# Minibinder vs. a SWIM-domain protein: working through the helix 1 and helix 3 contacts

The target is the SWIM-type domain-containing protein from Porticoccaceae bacterium (possibly just one domain of it).

Target sequence: MSEINKVKVFRVQGAGPTPVTVKISRIGKALRIKCDCPAGAYMDPCVHWKSLFTGEDQNYLDITDEEILEIQDWLDDSDLDEALQNLLYFEGHEKNMHENLARQKRALRGRVIDILISEPQL

Starting binder, 77 residues: NAEDEIERIIRRRLRRIRRVVGIDEELVEEFMEIMMAMAEAMMDEDDDDGFRRSHAPFYAFIILKAFRRMLRRFRAQ

Computed backbone of the complex, before any changes:
Amino acid sequence: MSEINKVKVFRVQGAGPTPVTVKISRIGKALRIKCDCPAGAYMDPCVHWKSLFTGEDQNYLDITDEEILEIQDWLDDSDLDEALQNLLYFEGHEKNMHENLARQKRALRGRVIDILISEPQL
Amino acid sequence: NAEDEIERIIRRRLRRIRRVVGIDEELVEEFMEIMMAMAEAMMDEDDDDGFRRSHAPFYAFIILKAFRRMLRRFRAQ
Repeated sequence: MSEINKVKVFRVQGAGPTPVTVKISRIGKALRIKCDCPAGAYMDPCVHWKSLFTGEDQNYLDITDEEILEIQDWLDDSDLDEALQNLLYFEGHEKNMHENLARQKRALRGRVIDILISEPQL
Repeated sequence: NAEDEIERIIRRRLRRIRRVVGIDEELVEEFMEIMMAMAEAMMDEDDDDGFRRSHAPFYAFIILKAFRRMLRRFRAQ
């Protein structure tokens, strides 16, 4: 069944001097994505392909806008869709919690500093 | 703010898609209004701007998915 095995390979110019390579394979409803960046070596989702679905700007190479739209459509009925949605939600939650903790720590540290530089009373 | 970040993301995607499907600028702005209304409806009034900004990739993911559904219906007519 030829439509089951669809593959797209493209590159992304990130911060480093050498573009990374992303391979996306569709096998029926199974969507599989691999990037050769350091995170991809551990099968961690990276910005190089997550950006296709979140709209974050990336310098994509060797791929047309029509092909990008097709890949986005592959996600909508895939086995990856709900899992990626849940991951993005919890990454937002994690970032928000980190920012809240950092703010609280700065306030507590500031109170300590204020005490240390104050004039002793009594 | 989160809404400004989401608007920028969506406009960038619309520029790419406009080239592919050849929709006119007036229709692009109509789609923009619909998508920004969805963004506003998704955001809880009680959430602060920090929470909303931290979730911008999630909001954009949902909105862009809904946009692809609208686009498929438009092209099928």

Everything below is computed, structures and outcomes alike: a prediction model's view of the interface decided each result, and nothing was measured in an assay.

## Helix 3: positions 51, 58, 64 and 72

The first mutant was F51H + F58L. Both positions sit on the binder's helix 3. Phe51 rested against target Asn96, while Phe58 covered target Gln85, Leu88 and Tyr89. Relative to the current lead, which was still the starting design, the pair was not predicted to alter the association with the target noticeably, so neither mutation was kept. His51 made only slight contact with Asn96, and Leu58 held on to Leu88 and Tyr89 but let go of Gln85. Leucine is still a greasy side chain, which probably suits Leu88 well enough to cover for the missing ring.

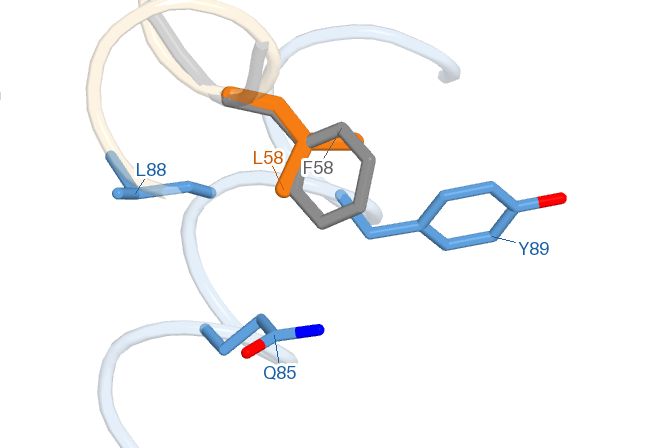
Close-up of F58L near target residues Gln85, Leu88 and Tyr89, with the old side chain in gray, the new one in orange and the target's residues in blue. Throughout, dashed lines are the polar contacts of just the one model drawn; the text goes by what most predictions agree on, which may be fewer bonds.

Next came L64R + R72G, also on helix 3. Leu64 lay lightly against target Phe53, Thr54 and Gly55. Arg72 formed salt bridges with target Asp73 and Asp76. Carrying both mutations, the modelled complex appeared less stable than the current lead, which stayed as it was. Arg64 did pick up a salt bridge with Asp76 and a hydrogen bond to the backbone of Gln72, but Gly72 touched nothing steadily, and the binder's Lys65 lost its own bridge to Asp76. The new charge may largely have replaced charge pairs that were already there, though the two mutations can't be separated.

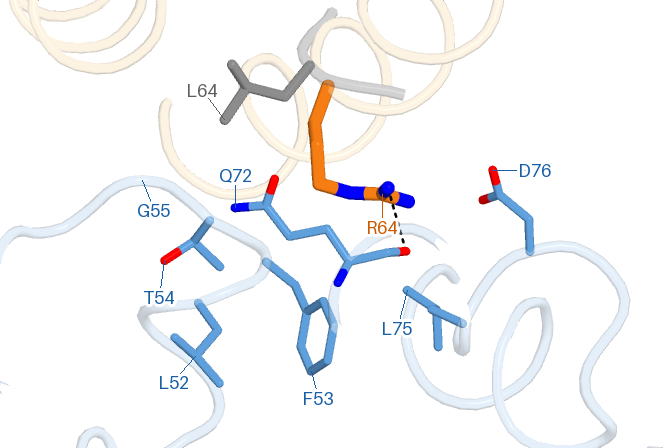
Close-up of L64R, with target residues Leu52, Phe53, Thr54, Gly55, Gln72, Leu75 and Asp76.

## The start of helix 3: positions 50 and 55

The third mutant was E25Q + G50A. Glu25 is on helix 2 and had no steady contact with the target. Gly50, at the start of helix 3, only grazed target Asn96 and Glu99. Introducing the pair was predicted to raise binding to the target, so both mutations went into the current lead. Their own contacts hardly changed: Gln25 still touched nothing and Ala50 still only grazed the same two residues. Elsewhere, the binder's Arg13 gained a hydrogen bond to Gln72 and Val20 reached Leu69, while Leu71 lost Leu69. Alanine favors helix more than glycine does, so a steadier helix 3 is a possible reason, but the contacts don't settle it.

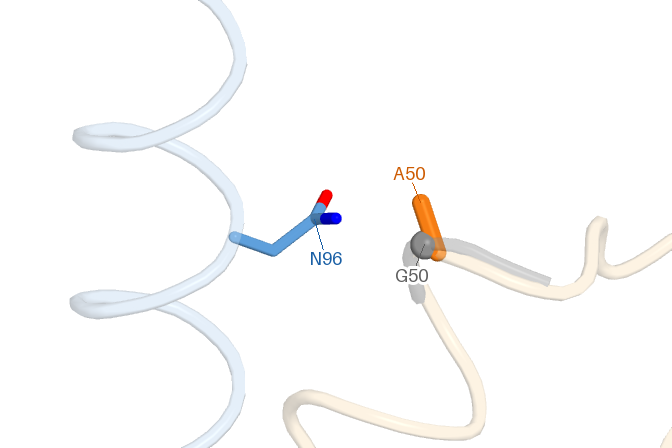
Close-up of G50A beside target residue Asn96.

Then H55Y, on its own. His55 sat against target Tyr89, Gly92 and His93, with a hydrogen bond to the backbone of His93. Against the current lead, this mutant was predicted to win on binding, and Tyr55 was carried forward. The new side chain kept all three neighbors, added Asn96, and hydrogen-bonded to the His93 side chain instead of its backbone. A larger aromatic ring with a polar hydroxyl plausibly suits this mixed patch of aromatic and polar residues.

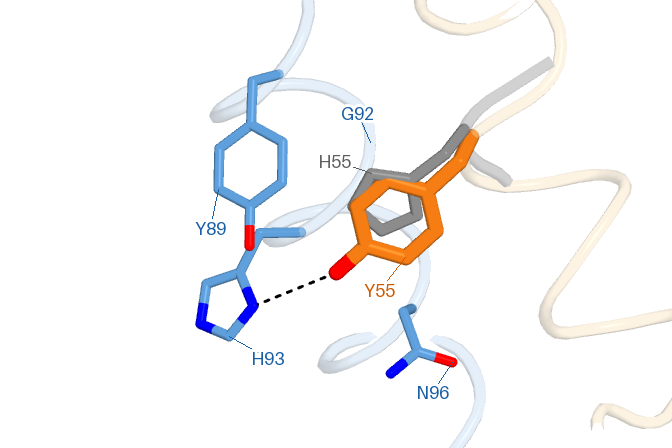
Close-up of H55Y among target residues Tyr89, Gly92, His93 and Asn96.

## Helix 1 at the acidic loop, and position 64 again

R12D + R16I moved to the binder's helix 1. Arg12 had a salt bridge with target Asp57 and a hydrogen bond to the backbone of Gly55. Arg16 bridged to target Asp65 and also lay along Ile68 and Leu69. Relative to the current lead, the double mutant was predicted to leave the association about where it was, and the lead didn't change. That is surprising on paper: Asp12 put a negative charge near Asp57, and Ile16 gave up the salt bridge while still touching Asp65 and Leu69. The contacts don't explain why so little changed. One guess is that these surface charge pairs contribute less than they seem to.

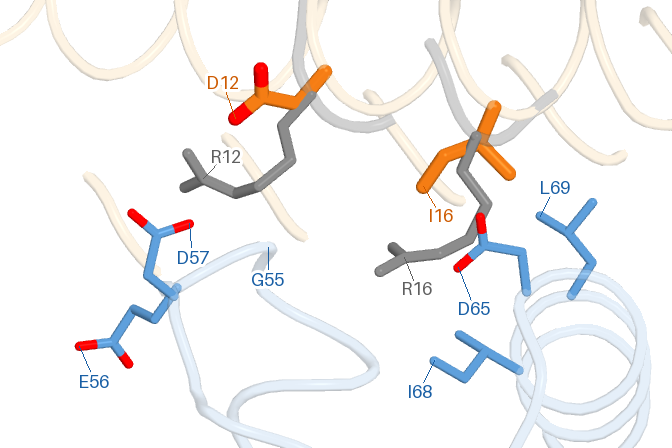
Close-up of R12D and R16I, with target residues Gly55, Glu56, Asp57, Asp65, Ile68 and Leu69.

L64Y went back to helix 3, where Leu64 now rested on target Thr54. Carrying this single mutation, the complex was predicted to be far less stable than the current lead, so Leu64 stayed. Tyr64 left Thr54 and turned to Gln72, touching it and hydrogen-bonding to it. Arg13 lost its hydrogen bond to Gln72, Arg12 its salt bridge with Asp57, and Tyr55 its contact with Asn96. The likely reason is size: the bulkier ring seems to have disturbed its neighbors for the sake of one new polar contact.

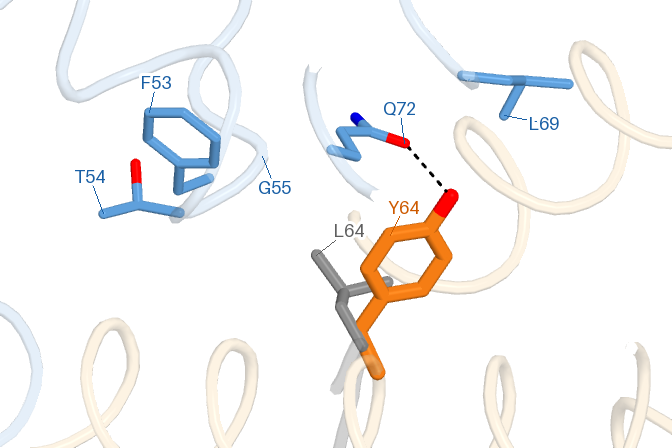
Close-up of L64Y, with target residues Phe53, Thr54, Gly55, Leu69 and Gln72.

## Position 55 and its neighbors on helix 3

Y55F + L64M tested two helix 3 positions together. Tyr55 touched target Tyr89, Gly92, His93 and Asn96 and hydrogen-bonded to His93, and Leu64 lay on Thr54. Introducing the pair was predicted to lower binding to the target by a wide margin, and neither was kept. Phe55 still covered Tyr89, Gly92 and His93 but lost Asn96 and the hydrogen bond, while Met64 had no steady contact at all. The missing hydroxyl probably matters, but Met64 may share the blame.

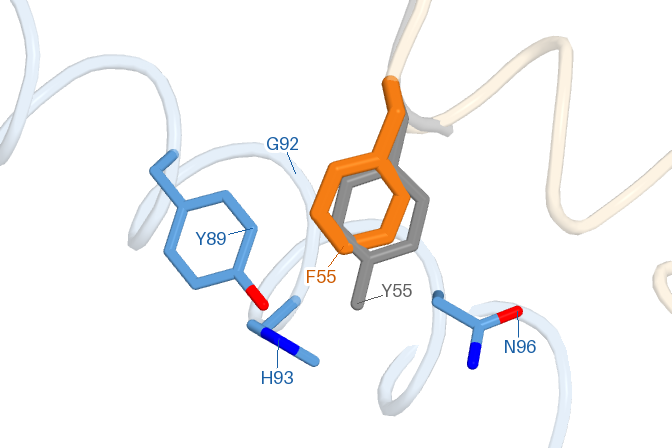
Close-up of Y55F, with target residues Tyr89, Gly92, His93 and Asn96.

Y55R changed position 55 alone, starting from the same Tyr55 contacts. Against the current lead, it was predicted to lose on binding, and Tyr55 stayed. Arg55 kept Tyr89 and Gly92 but dropped both His93, including the hydrogen bond, and Asn96. Arginine is long and polar but has no aromatic ring, so it probably can't do what tyrosine does here.

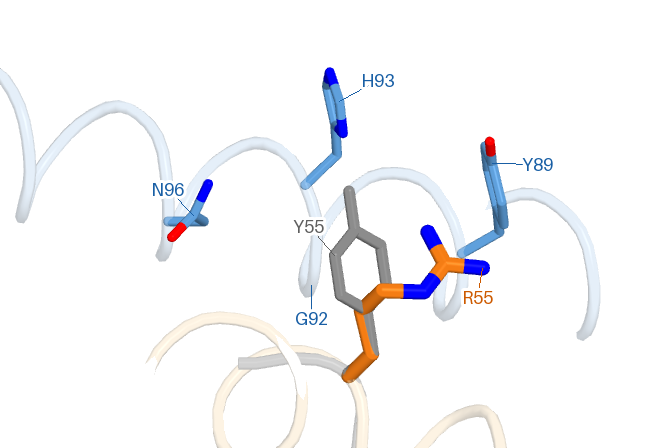
Close-up of Y55R, with target residues Tyr89, Gly92, His93 and Asn96.

Y55I + F61V paired that position with Phe61, which reached into a mostly greasy group on the target: Phe53, Leu75, Leu84, Gln85 and Leu88. Relative to the current lead, the double mutant was predicted to weaken the association with the target severely, and the lead stood. Ile55 kept only Tyr89 and Gly92, and Val61 touched just Phe53 and Thr54. Two aromatic rings were swapped for smaller aliphatic side chains, so lost contact area is the likely cause, with no way to divide it between them.

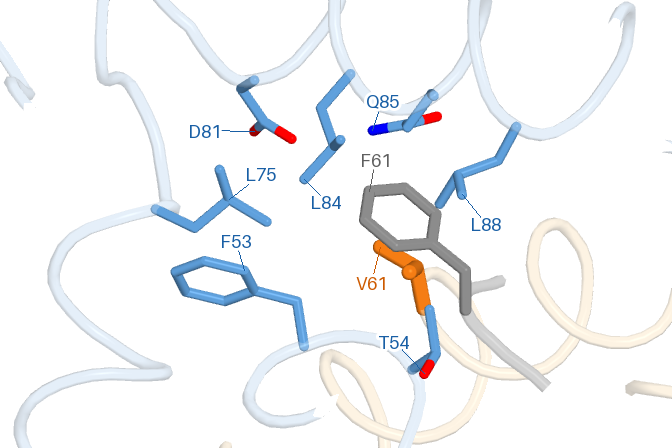
Close-up of F61V, with target residues Phe53, Thr54, Leu75, Asp81, Leu84, Gln85 and Leu88.

## Positions 13, 51, 60, 61 and 62

R13E + F51Y joined one position on helix 1 to one on helix 3. Arg13 hydrogen-bonded to target Gln72 and to the backbone of Leu52, and Phe51 rested on Asn96. Carrying both mutations, the complex was predicted to be about as stable as the current lead, which was left alone. Glu13 kept the hydrogen bond to Gln72 and lost the one to Leu52, while Tyr51 stayed on Asn96. Gln72 is uncharged and can pair with either side chain, which may be why reversing the charge cost so little.

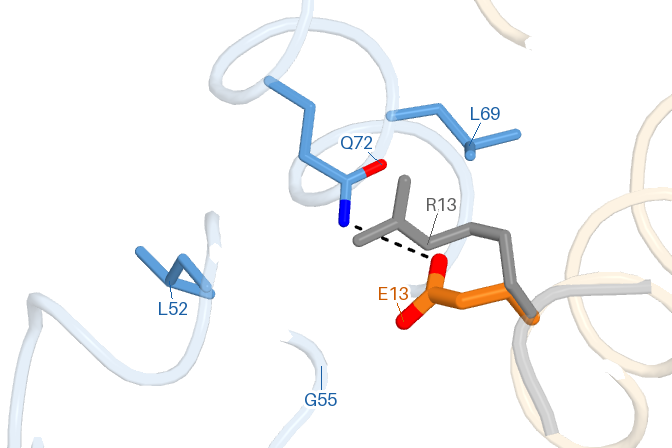
Close-up of R13E, with target residues Leu52, Gly55, Leu69 and Gln72.

F51M + F61Y came next. Phe51 still sat on target Asn96, and Phe61 still filled the group formed by Phe53, Leu75, Leu84, Gln85 and Leu88. Introducing the pair was predicted to lower binding to the target, and neither was kept. Oddly, the contacts look richer: Met51 added Arg103, and Tyr61 kept every Phe61 neighbor while adding hydrogen bonds to Asp81 and its backbone. On helix 1, Arg16 lost Ile68 and Leu69. The contacts don't give a clear reason, though a hydroxyl placed in a largely greasy site may carry a cost.

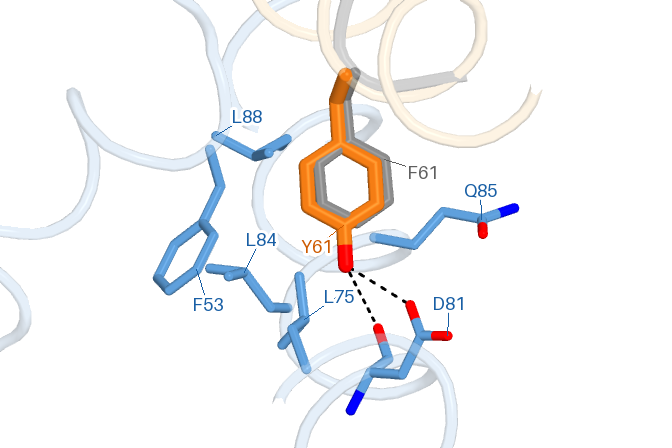
Close-up of F61Y, with target residues Phe53, Leu75, Asp81, Leu84, Gln85 and Leu88.

A60M + I62A changed two more helix 3 positions. Ala60 only brushed target Thr54, and Ile62 lay on Gln85. Against the current lead, this mutant was predicted to tie on binding, so the lead kept Ala60 and Ile62. Met60 made fuller contact with Thr54, Ala62 lost Gln85, and the binder's Phe58 picked up Gln85 instead. The gains and losses may simply have offset each other.

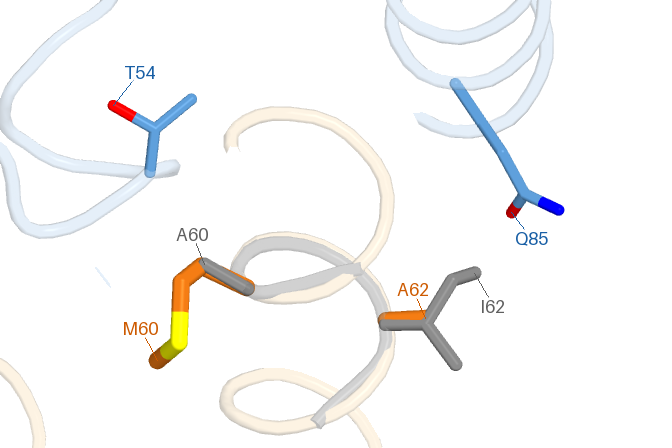
Close-up of A60M and I62A beside target residues Thr54 and Gln85.

R13M + F61V brought together two positions already visited: Arg13 with its hydrogen bonds to Gln72 and the Leu52 backbone, and Phe61 in its greasy site. Relative to the current lead, the pair was predicted to weaken the association with the target by a large margin, and the lead was unchanged. Met13 now lay on Leu69 and Gln72 with no hydrogen bond. Val61 touched Phe53, Thr54 and Leu88, missing Leu75, Leu84 and Gln85. Valine is probably too small for the space phenylalanine filled, but Met13 could have contributed.

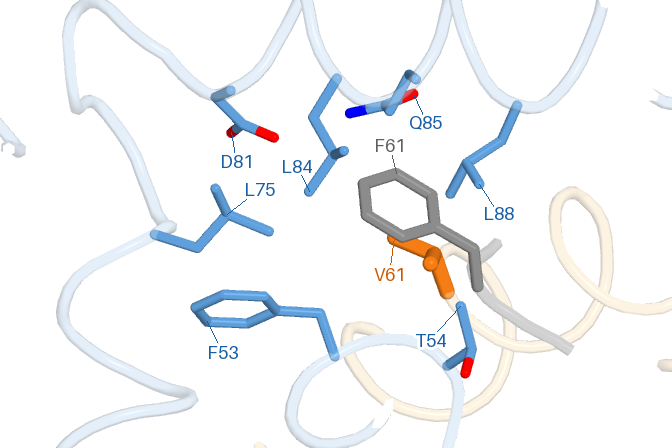
Close-up of F61V in the R13M + F61V mutant, with target residues Phe53, Thr54, Leu75, Asp81, Leu84, Gln85 and Leu88.

## Positions 13, 54, 17 and 58

R13Q + S54A started from the same Arg13 contacts, plus Ser54 on helix 3, which rested on target Lys95 and Asn96. Carrying both mutations, the complex was predicted to be more stable than the current lead, and both were carried forward. Gln13 kept the hydrogen bond to Gln72 but not the one to the Leu52 backbone. Ala54 kept both of its neighbors, and Lys65 regained its salt bridge with Asp76. Small, uncharged side chains seem to fit at these two spots, but which mutation helped is unknown.

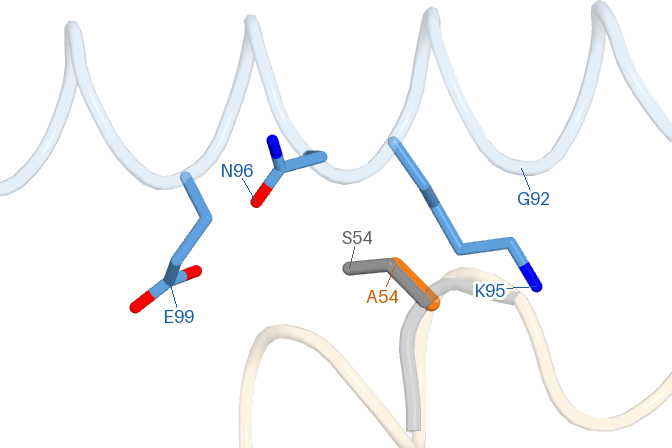
Close-up of S54A, with target residues Gly92, Lys95, Asn96 and Glu99.

F51A + F58Y returned to the first pair of positions. Phe51 sat on target Asn96, and Phe58 on Leu88 and Tyr89. Introducing the pair was predicted to leave binding to the target essentially intact, so the lead stayed put. Ala51 barely reached Asn96, while Tyr58 kept both of its neighbors. Position 51 probably adds little, given how slight its contact can become without a visible penalty.

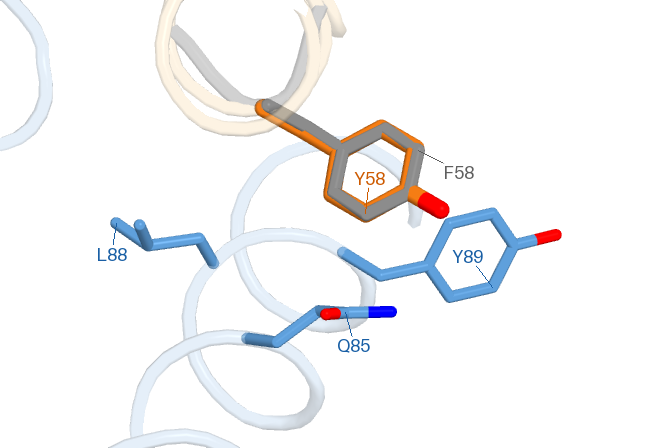
Close-up of F58Y in the F51A + F58Y mutant, with target residues Gln85, Leu88 and Tyr89.

I17D was a single mutation on helix 1, where Ile17 lay against target Leu69. Against the current lead, it was predicted to lose on binding, and Ile17 stayed. Asp17 was still in contact with Leu69, so the number of neighbors isn't the issue. The likely problem is polarity: a charged side chain gains nothing from a greasy leucine.

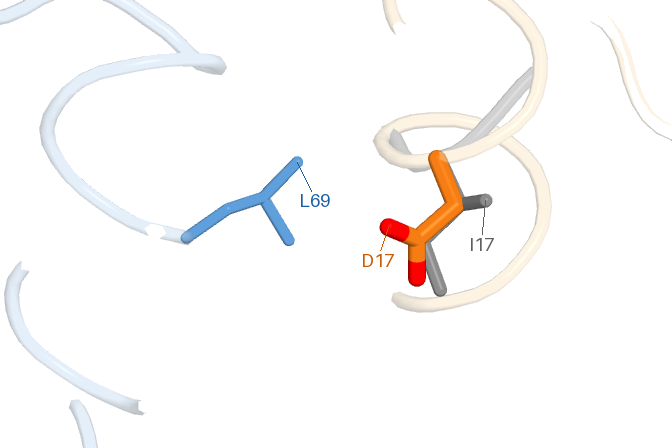
Close-up of I17D beside target residue Leu69.

F58Y was then tried alone, with Phe58 again on target Leu88 and Tyr89. Relative to the current lead, it was not predicted to alter the association with the target appreciably, and Phe58 remained. Tyr58 touched the same two residues. An aromatic ring is present either way, which probably explains the similarity.

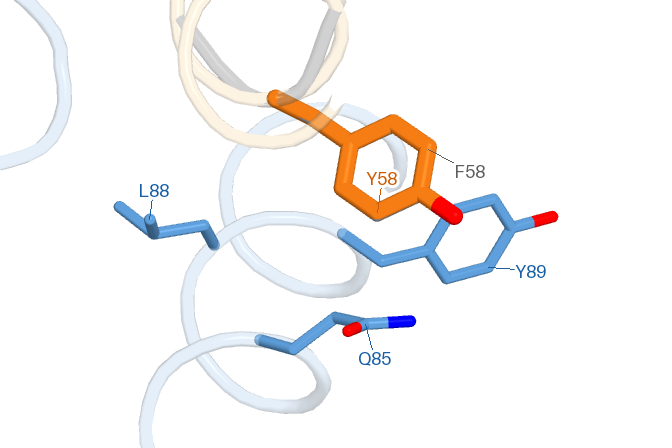
Close-up of F58Y as a single mutation, with target residues Gln85, Leu88 and Tyr89.

## The overall best design

The best design was therefore the R13Q + S54A mutant, which also carries E25Q, G50A and H55Y. It was predicted to be far better than the starting design, with a confidently modelled interface.

Final binder: NAEDEIERIIRRQLRRIRRVVGIDQELVEEFMEIMMAMAEAMMDEDDDDAFRRAYAPFYAFIILKAFRRMLRRFRAQ

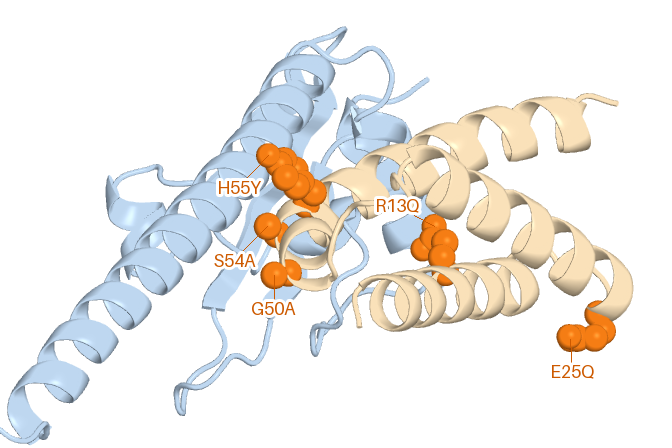
The whole final complex, with the target in pale blue, the binder in pale orange and the side chains that differ from the start as orange spheres.

## What this target wants from a binder

The predictions favor a helix 3 that presents aromatic and greasy side chains to the target, with positive charge toward its acidic residues.

Position 55 has the clearest lesson. Tyrosine did better than histidine and arginine in single mutations, and the phenylalanine and isoleucine versions also fell behind, though each came with a second change. An aromatic ring plus a hydroxyl near Tyr89, His93 and Asn96 looks like the best choice.

Position 61 appears to want phenylalanine against Phe53, Leu75, Leu84 and Leu88. Valine did very badly in two different pairs and tyrosine did worse in one, but never alone. At position 64, keep leucine: tyrosine was clearly harmful by itself, and arginine and methionine did poorly in pairs. Position 17 should stay greasy against Leu69, so avoid aspartate there.

Lys65, Arg68 and Arg72 face target Asp73, Asp76 and Asp81, and keeping them positive is sensible, though only Arg72 was changed, and only alongside Leu64. Don't assume every salt bridge is essential, however: losing those of Arg12 and Arg16 together made little predicted difference.

Other positions are more forgiving. Position 58 accepted tyrosine alone, and leucine in a pair. Position 51 accepted histidine, tyrosine and alanine in pairs, while its methionine version was tied to the Phe61 change. At position 13, glutamine and glutamate both kept the hydrogen bond to Gln72, and glutamine was part of an improved pair with Ala54. E25Q + G50A also helped as a pair, for reasons the contacts leave open.